The binder covers a patch of helices and loops on a DUF507 domain-containing protein. This surface takes in the target's N-terminus and carries many lysines and arginines alongside several aromatic side chains.

Target sequence: MSCYFRYMKDVLEEAGVVITAENKQSVDRIVHSLVDVPYKDCSPAWKAVKEQIRNDPGARERFIQRLKGAMAGH

The binder is an antibody Fv, which starts as: VH: QVQLQESGPELVKPGASVKISCKASGYTFTDYFMSWVKQSNGKSLEWIGIIDPDDGEANYNQKFKGKATLTVDQASSTAYMQLNSLTSEDSAVYYCVREGDSDSDSFYWGQGTTLTVSS VL: DIVLTQSPSSIYASLGERVTLTCKASQDIVDDLNWFQQKPGKSPKTLIYRADELDDGVPSRFSGGGSGQDYSLTISSLEFEDIGIYYCLQDFDLPFTFGGGTRLEIK

Co-folded model of the target and the binder:
């Protein structure tokens, strides 16, 4: 399934996102949109997420809040 | 079309090292993760590790930490696996395996590299 | 580590017979289950990804099913070319793990 969710489980948990068989694709599309990477490109999406969550705690928290907001609109 | 071309078979002595190559073509090399898999006795499959070809970040199965080292050369679209301190237990067929994308097609397998460690 | 238990370990079946292989995971893997076929002397080939999605070029007699911890591969009508070993793989979490394989032979 999403090739990078396994690397960001702590971020997903903090955002209140529980991955299921039903929501995997929609969550994946949301993450790609948040980091401005075309859907389904695994390594580029993970690279863009890493740059946000490993840069500093402020950037990580901002990414989590953006993810929460995007999930709420669903 | 996707192709993963592995280097040829290797016959080596115990204690030596070997470096197996996997040249990728037909797709954008940096867009897909690359795994390596060991097949022992034509049956048992074990995942060795995975490398992100964009930045070279690797994650290893604990069993193979210290045994295997994964690298990439983006310029040649080639992934490498080095195996150290070889013993007869390392005799196996080794595959490079491109992971699928988020949407479709899970894995694409190379043709395999046979390694024989013989005294 | 997530353990995948494949059963049965071997199947001897007749041409045209319906054959079902199972793969049980030690935890919920959220449909991140793949099936591969390895014909004699060849590298593995993907049959099914995401539990039930047929890979391109795979005959329609193959189908995947299950969810959670319990997954299956079905061959609706066995053909001679189906001889080989079938493996399941989970790619839900690291380390990725394989089942022990099911050997399929024609009787």
């Amino acid at each position: 399934m999403s090739c990078y969710f396994r690397y960001m489980k702590d971020v997903l948990e903090e955002a209140g996102v529980v991955i299921t068989a039903e929501n995997k694709q929609s969550v994946d599309r949301i993450v790609h949109s948040l980091v401005d990477v075309p859907y389904k490109d695994c390594s580029p999406a993970w690279k863009a997420v890493k740059e946000q969550i490993r840069n500093d705690p402020g950037a990580r928290e901002r990414f989590i809040q953006r993810l929460k907001g995007a999930m709420a609109g669903h | 079309q996707v192709q993963l071309q592995e280097s040829g078979p290797e016959l080596v002595k115990p204690g030596a090292s070997v470096k197996i190559s996997c040249k990728a073509s037909g797709y954008t090399f940096t867009d897909y993760f690359m795994s390596w898999v060991k097949q022992s006795n034509g049956k048992s499959l074990e995942w060795i590790g995975i490398i992100d070809p964009d930045d070279g970040e690797a994650n290893y199965n604990q069993k193979f930490k210290g045994k295997a080292t994964l690298t990439v050369d983006q310029a040649s679209s080639t992934a490498y696996m080095q195996l150290n301190s070889l013993t007869s237990e390392d005799s196996a067929v080794y595959y490079c395996v491109r992971e699928g994308d988020s949407d479709s097609d899970s894995f694409y397998w190379g043709q395999g590299t046979t390694l024989t460690v013989s005294s | 580590d997530i353990v995948l238990t494949q059963s049965p370990s071997s199947i001897y079946a007749s041409l045209g017979e319906r054959v079902t292989l199972t793969c049980k995971a030690s935890q919920d893997i959220v449909d991140d289950l793949n099936w591969f076929q390895q014909k004699p002397g060849k590298s593995p080939k993907t049959l099914i990804y995401r539990a039930d999605e047929l890979d391109d070029g795979v005959p329609s007699r193959f189908s995947g099913g299950g969810s959670g911890q319990d997954y299956s591969l079905t061959i609706s009508s066995l053909e001679f070319e189906d001889i080989g070993i079938y493996y399941c793989l989970q790619d839900f979490d690291l380390p990725f793990t394989f089942g022990g394989g099911t050997r399929l032979e024609i009787k």

Numbering runs sequentially along each chain and follows no antibody scheme. Every verdict on binding here comes from a computed assessment of a modelled structure, and nothing is measured. Each mutant is compared with the reference, the best design so far, beginning with the starting Fv.

## Mutant 1

If heavy-chain Asp55Asn/Gly100Asn and light-chain Arg50Pro are adopted, are they worth keeping?

Not especially; predicted binding barely changes. In CDR-H2, neutral heavy-chain Asn55 gives up the salt bridge to target Lys50. Heavy-chain position 100 still only grazes the target, and light-chain Pro50 loses a faint contact with target Lys24. The salt bridge appears dispensable in this setting.

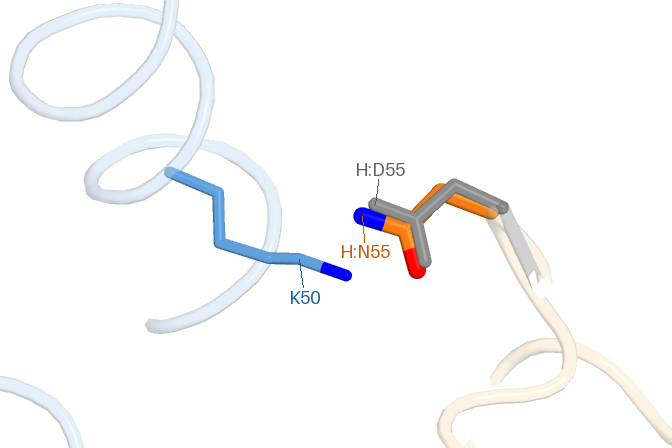
Heavy-chain Asp55Asn beside target Lys50, with the old binder laid onto the new pose; close-ups show the old side chain in gray, the new in orange and target residues in blue. The close-ups each come from a single predicted structure, whose polar contacts are dashed; the text counts only contacts that most of the models share.

## Mutant 2

Do heavy-chain Ser102Arg and light-chain Asp32Asn/Asp93Glu damage binding?

They don't; modelled binding is stable. In CDR-H3, heavy-chain Arg102 trades serine's hydrogen bond to target Asp28 and its packing for glancing contacts. Light-chain Asn32 lets go of target Met1 and Lys24, while light-chain Glu93, still acidic, keeps the salt bridge to target Lys9. A new bridge from heavy-chain Asp31 to target Lys47 may offset the losses.

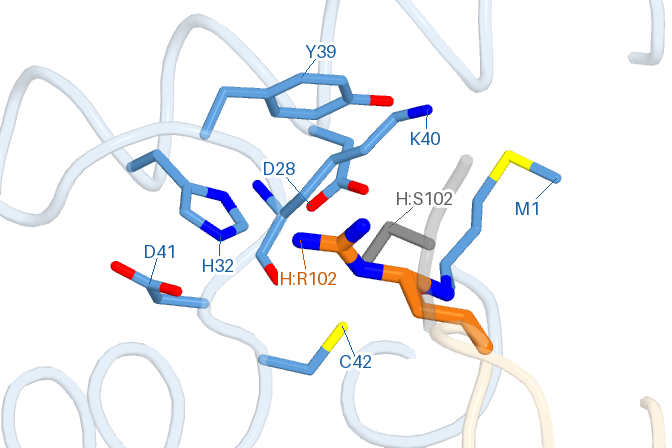
Heavy-chain Ser102Arg with target Met1, Asp28, Tyr39 and Lys40.

## Mutant 3

Is heavy-chain Phe33Leu/Asn59Asp with light-chain Phe96Gln predicted to improve on the reference?

No, it is roughly equal. In CDR-H1, the smaller heavy-chain Leu33 loses the ring's packing against target Cys3, Tyr7, Ser43 and Trp46, and light-chain Gln96 only brushes target Arg6. Possibly in compensation, heavy-chain Asp59 settles against target Tyr7 and light-chain Asp91 forms a salt bridge with target Arg6.

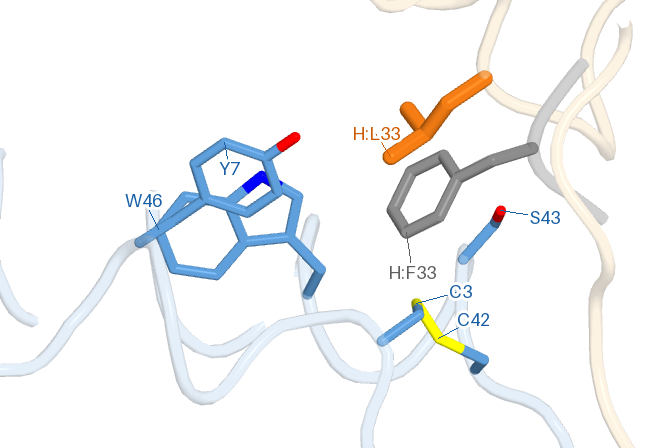
Heavy-chain Phe33Leu with target Cys3, Tyr7, Ser43 and Trp46.

## Mutant 4

Heavy-chain Phe33Tyr/Asp52Thr: keep or toss?

Either; computed binding is about the same. Heavy-chain Tyr33 preserves the aromatic packing and extends it to target Cys42. Uncharged heavy-chain Thr52 loses a salt bridge to target Lys50 and a hydrogen bond to target Ser43. The effects may cancel, or both may be small.

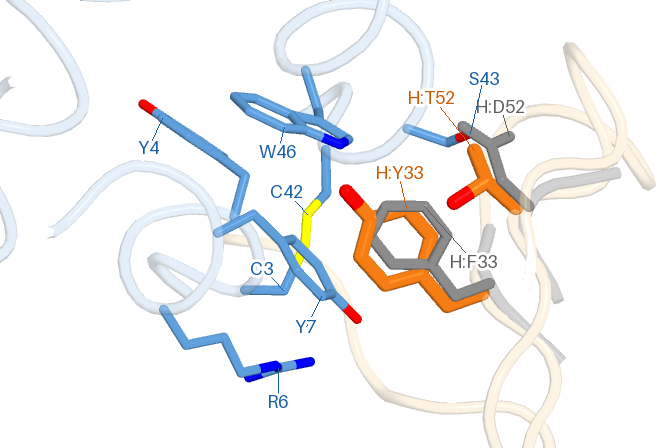
Heavy-chain Phe33Tyr/Asp52Thr with target Tyr7, Cys42, Ser43 and Trp46.

## Mutant 5

Is light-chain Asp32Trp/Leu94Val worth adopting for binding?

Not particularly; the prediction hardly moves, although the pose shifts. In CDR-L1, light-chain Trp32 exchanges the salt bridge to target Lys24 for broad contact with target Met1, Ser2, Phe5 and Ile19. The shorter light-chain Val94 draws back from target Arg6 and Tyr7.

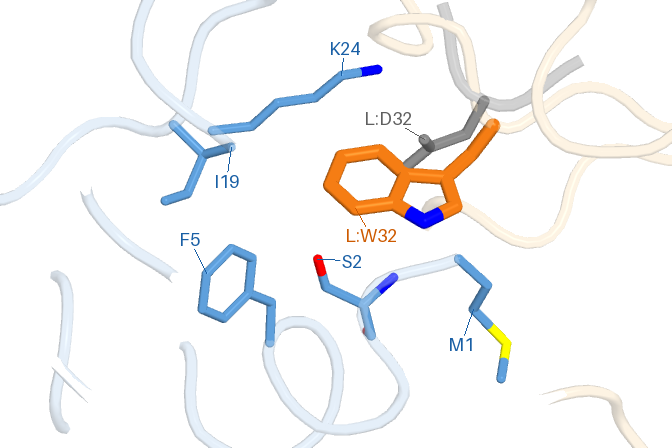
Light-chain Asp32Trp with target Met1, Ser2, Phe5, Ile19 and Lys24.

## Mutant 6

Does heavy-chain Asp31Arg/Pro53Glu/Asp55Tyr harm binding?

It doesn't; binding is expected to hold steady. Heavy-chain Arg31 turns a close approach of like charges into a salt bridge with target Asp41, while heavy-chain Glu53 finds no lasting partner. Heavy-chain Tyr55 lies against target Lys47 and Lys50 but has no charge to pair with them, so a salt bridge is lost there.

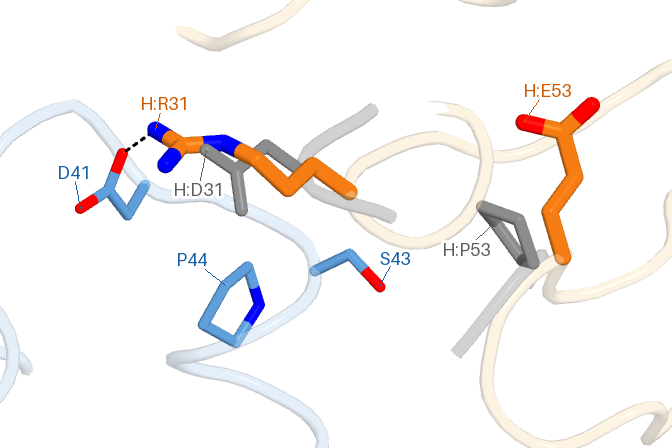
Heavy-chain Asp31Arg/Pro53Glu with target Asp41, Ser43 and Pro44.

## Mutant 7

Is heavy-chain Asp103Ser with light-chain Asp31Tyr/Asp32Val predicted to beat the reference?

No, it is a step backward. Heavy-chain Ser103 loses the packing against target Tyr39 and Lys40. Light-chain Val32 still touches target Met1 but forfeits the hydrogen bond to its backbone and the salt bridge to target Lys24, against which light-chain Tyr31 now rests.

Mutants 2 and 5 tolerate losing light-chain Asp32, so removing three acids at once near target lysines is a likelier cause than that loss alone.

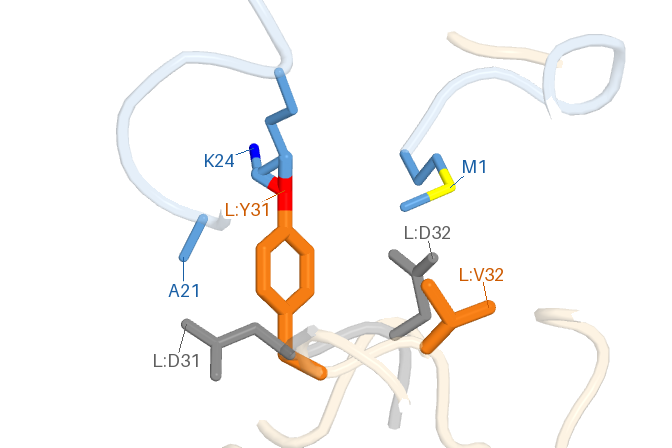
Light-chain Asp31Tyr/Asp32Val with target Met1, Ala21 and Lys24.

## Mutant 8

Heavy-chain Asn59Ala with light-chain Val30Ile: keep or discard?

Either; predicted binding is essentially unaffected. Heavy-chain Ala59 loses only a faint contact with target Tyr7. Light-chain Ile30 sits against target Thr20 and Ala21 just as valine does, and keeps the backbone hydrogen bond to target Lys24.

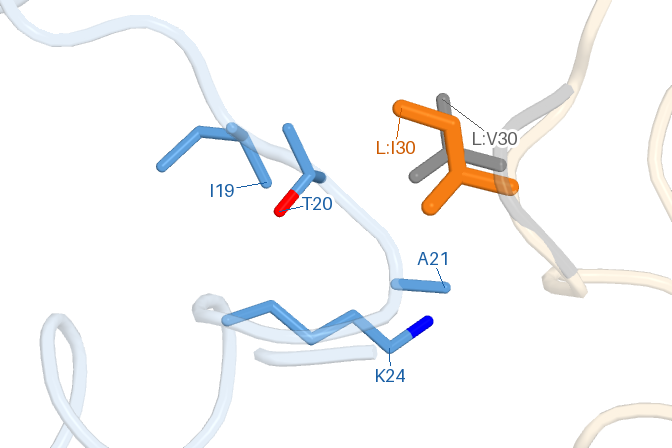
Light-chain Val30Ile with target Ile19, Thr20, Ala21 and Lys24.

## Mutant 9

Does heavy-chain Asp54Gly/Ser102Val earn a place in the binder?

Not really; modelled binding changes little. Heavy-chain Gly54 removes the salt bridge to target Lys47. Heavy-chain Val102 lacks the hydroxyl that bonds to target Asp28, yet fits against that residue and target Tyr39 and Lys40. Neither polar contact seems essential.

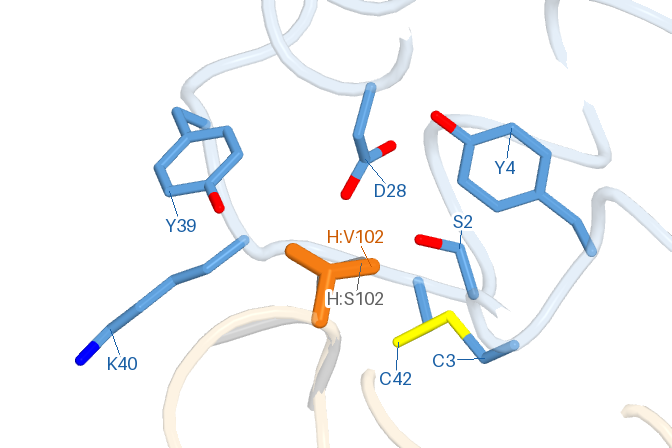
Heavy-chain Ser102Val with target Asp28, Tyr39 and Lys40.

## Mutant 10

Do heavy-chain Asn59Lys/Gly100Ser and light-chain Asp93Asn weaken binding?

They don't; it stays level in the prediction. Heavy-chain Lys59 makes fuller contact with target Tyr7, and heavy-chain Ser100 just skims target Cys3. Light-chain Asn93 holds target Lys9 by a hydrogen bond in place of a salt bridge. New bridges from heavy-chain Asp31 and Asp54 to target Lys47 and Lys50, respectively, may compensate.

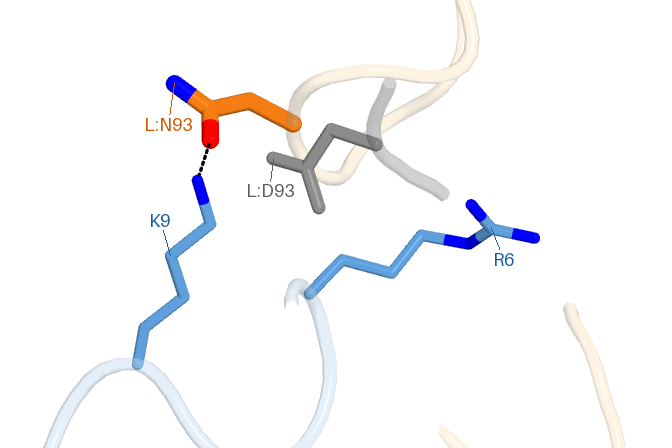
Light-chain Asp93Asn with target Arg6 and Lys9.

## Mutant 11

Is heavy-chain Asp55Glu with light-chain Asp31Gln expected to bind better than the reference?

No, about equally. The longer heavy-chain Glu55 keeps the salt bridge to target Lys50 and also leans on target Lys47. Light-chain Gln31 touches target Ala21 as aspartate does, so the contacts are largely conserved.

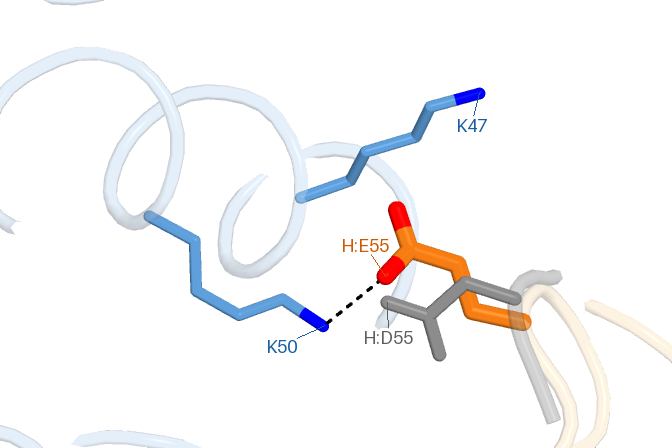
Heavy-chain Asp55Glu with target Lys47 and Lys50.

## Mutant 12

Heavy-chain Ser102Val with light-chain Phe96Ala: take it or leave it?

Either; computed binding is much the same. Heavy-chain Val102 again replaces the hydrogen bond to target Asp28 with packing. In CDR-L3, light-chain Ala96 no longer reaches target Arg6, while light-chain Phe92 gains a backbone hydrogen bond to target Lys9. The removed ring seems to contribute little.

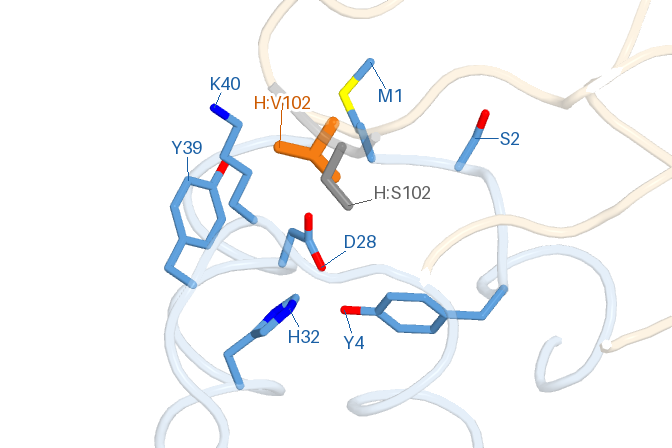
Heavy-chain Ser102Val with target Asp28, His32, Tyr39 and Lys40.

## Mutant 13

If heavy-chain Ser102Arg and light-chain Phe96Tyr go in, are they worth retaining?

Not especially; predicted binding scarcely shifts, and the starting design remains the reference. Heavy-chain Arg102 lies along target Tyr39 and Lys40 without the hydrogen bond to target Asp28. Light-chain Tyr96 keeps its ring against target Arg6 and adds a hydrogen bond to it.

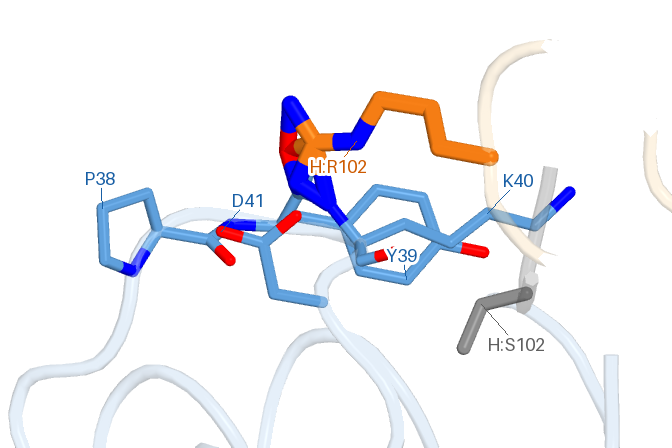
Heavy-chain Ser102Arg with target Pro38, Tyr39, Lys40 and Asp41, the old binder laid onto the new pose.

## Mutant 14

Do heavy-chain Ser102Gly and light-chain Phe96Asp damage binding?

They don't; predicted binding improves, and this mutant becomes the reference. Light-chain Asp96 replaces ring packing with a salt bridge to target Arg6. Heavy-chain Gly102 releases target Asp28, Tyr39 and Lys40 and only brushes the target's N-terminus.

Mutants with glutamine, alanine or tyrosine at light-chain 96 show no gain, which suggests that the negative charge helps. Glycine may also let CDR-H3 settle differently, and the two effects cannot be separated.

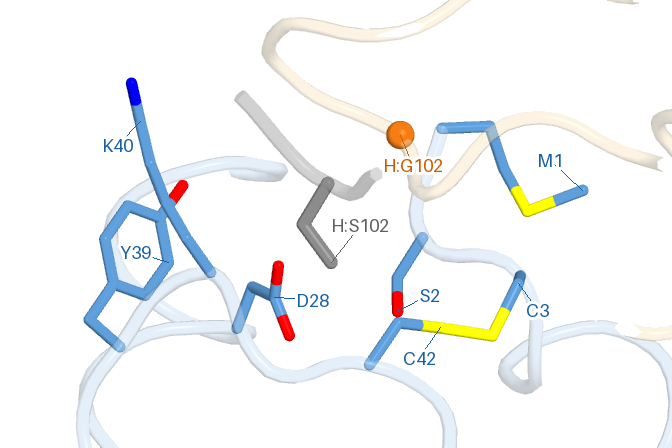
Heavy-chain Ser102Gly with target Met1, Ser2, Asp28, Tyr39 and Lys40.

## Mutant 15

Is heavy-chain Phe107Tyr with light-chain Asp31Gly predicted to improve on this reference?

Yes, it is an improvement, and both substitutions carry forward. Neither position has a lasting target contact beforehand. Afterward, heavy-chain Tyr107 grazes target Arg6 and light-chain Gly31 grazes target Lys24. Such faint contacts do not explain the gain.

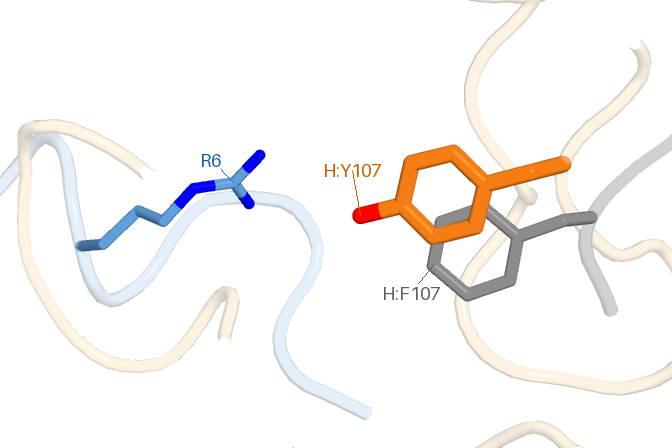
Heavy-chain Phe107Tyr with target Arg6.

## Mutant 16

Heavy-chain Phe33Tyr/Asp54Leu: keep or toss?

Toss; modelled binding worsens. Heavy-chain Tyr33 adds target Tyr7 to the ring's contact with target Trp46, and heavy-chain Leu54 touches target Lys47 as aspartate does, so the contacts show no obvious loss.

In the starting design, mutants containing heavy-chain Tyr33 or Gly54 are neutral. One possible cause is therefore a bulky hydrophobic group replacing an acid beside the target's lysine.

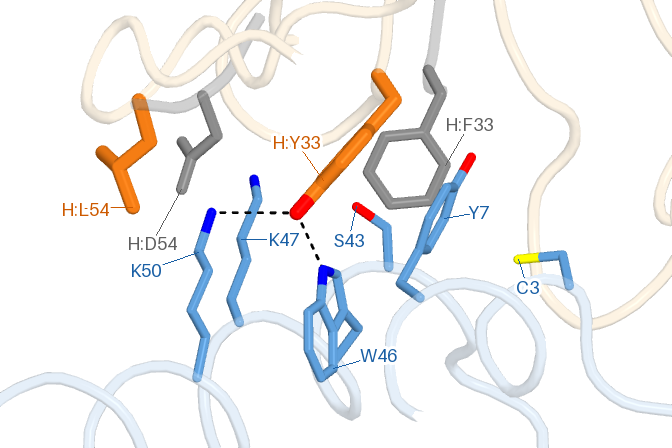
Heavy-chain Phe33Tyr/Asp54Leu with target Tyr7, Trp46, Lys47 and Lys50.

## Mutant 17

If heavy-chain Phe33Trp/Gly100Pro/Ser104Glu is adopted, is it worth keeping?

Yes, predicted binding improves, making it the reference. Where phenylalanine rests only on target Trp46, the larger ring of heavy-chain Trp33 also covers target Cys3, Tyr4, Tyr7, Cys42 and Ser43. Heavy-chain Pro100 meets target Met1 and may stiffen CDR-H3. Next to it, heavy-chain Asp101 gains a hydrogen bond to the backbone of target Cys42, though it nears the like charge of target Asp41.

Heavy-chain Glu104 adds negative charge without a stable contact. The wider packing is a plausible explanation, but no single substitution can take the credit.

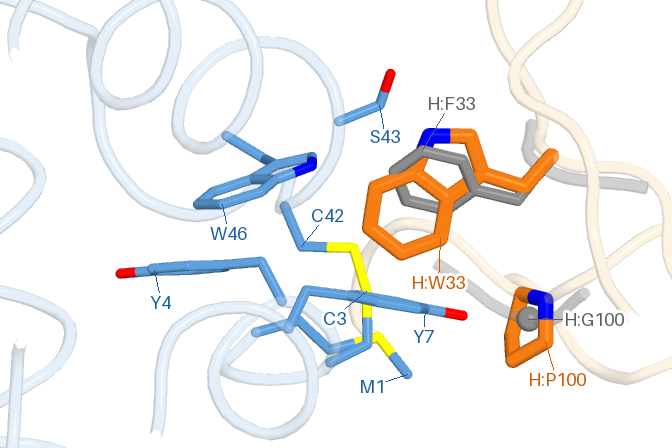
Heavy-chain Phe33Trp/Gly100Pro with target Met1, Cys3, Tyr4, Tyr7, Cys42, Ser43 and Trp46.

## Which design comes out best?

Mutant 17 does, with a confidently modelled interface and far better predicted binding than the start. It carries heavy-chain Phe33Trp/Gly100Pro/Ser102Gly/Ser104Glu/Phe107Tyr and light-chain Asp31Gly/Phe96Asp.

Final sequence: VH: QVQLQESGPELVKPGASVKISCKASGYTFTDYWMSWVKQSNGKSLEWIGIIDPDDGEANYNQKFKGKATLTVDQASSTAYMQLNSLTSEDSAVYYCVREPDGDEDSYYWGQGTTLTVSS VL: DIVLTQSPSSIYASLGERVTLTCKASQDIVGDLNWFQQKPGKSPKTLIYRADELDDGVPSRFSGGGSGQDYSLTISSLEFEDIGIYYCLQDFDLPDTFGGGTRLEIK

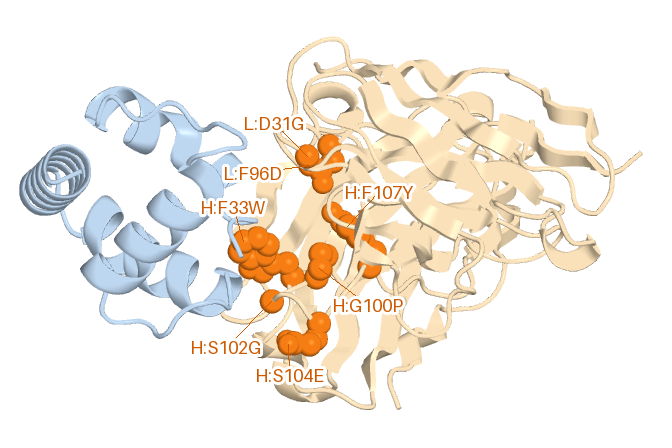
The whole final complex, with the target in pale blue, the binder in pale orange and side chains that differ from the start as orange spheres.

## What does this target want from a binder?

The predictions favor a large aromatic contact surrounded by acids. Tryptophan at heavy-chain 33 covers the patch around target Tyr7 and Trp46, with hydrophobic support from heavy-chain Ile50 and light-chain Leu94. Light-chain Val30 and Phe92 cover the target loop from Ile19 to Ala21.

Among the acids, heavy-chain Glu99 and light-chain Asp96 both pair with target Arg6. Heavy-chain Asp54, Asp55 and Glu57 face target Lys47, Lys50 and Arg54, while heavy-chain Asp103 meets target Lys40 and light-chain Asp32 meets target Lys24. The favored CDR-H3 has proline at heavy-chain 100 and glycine at 102, although every substitution is judged only in combination with others.

Losing an individual salt bridge is often tolerated, and adding one does not guarantee a gain. The predictions argue against stripping several acids at once from the loops near target Lys24 and Lys40 and, more tentatively, against placing leucine at heavy-chain 54 beside target Lys47.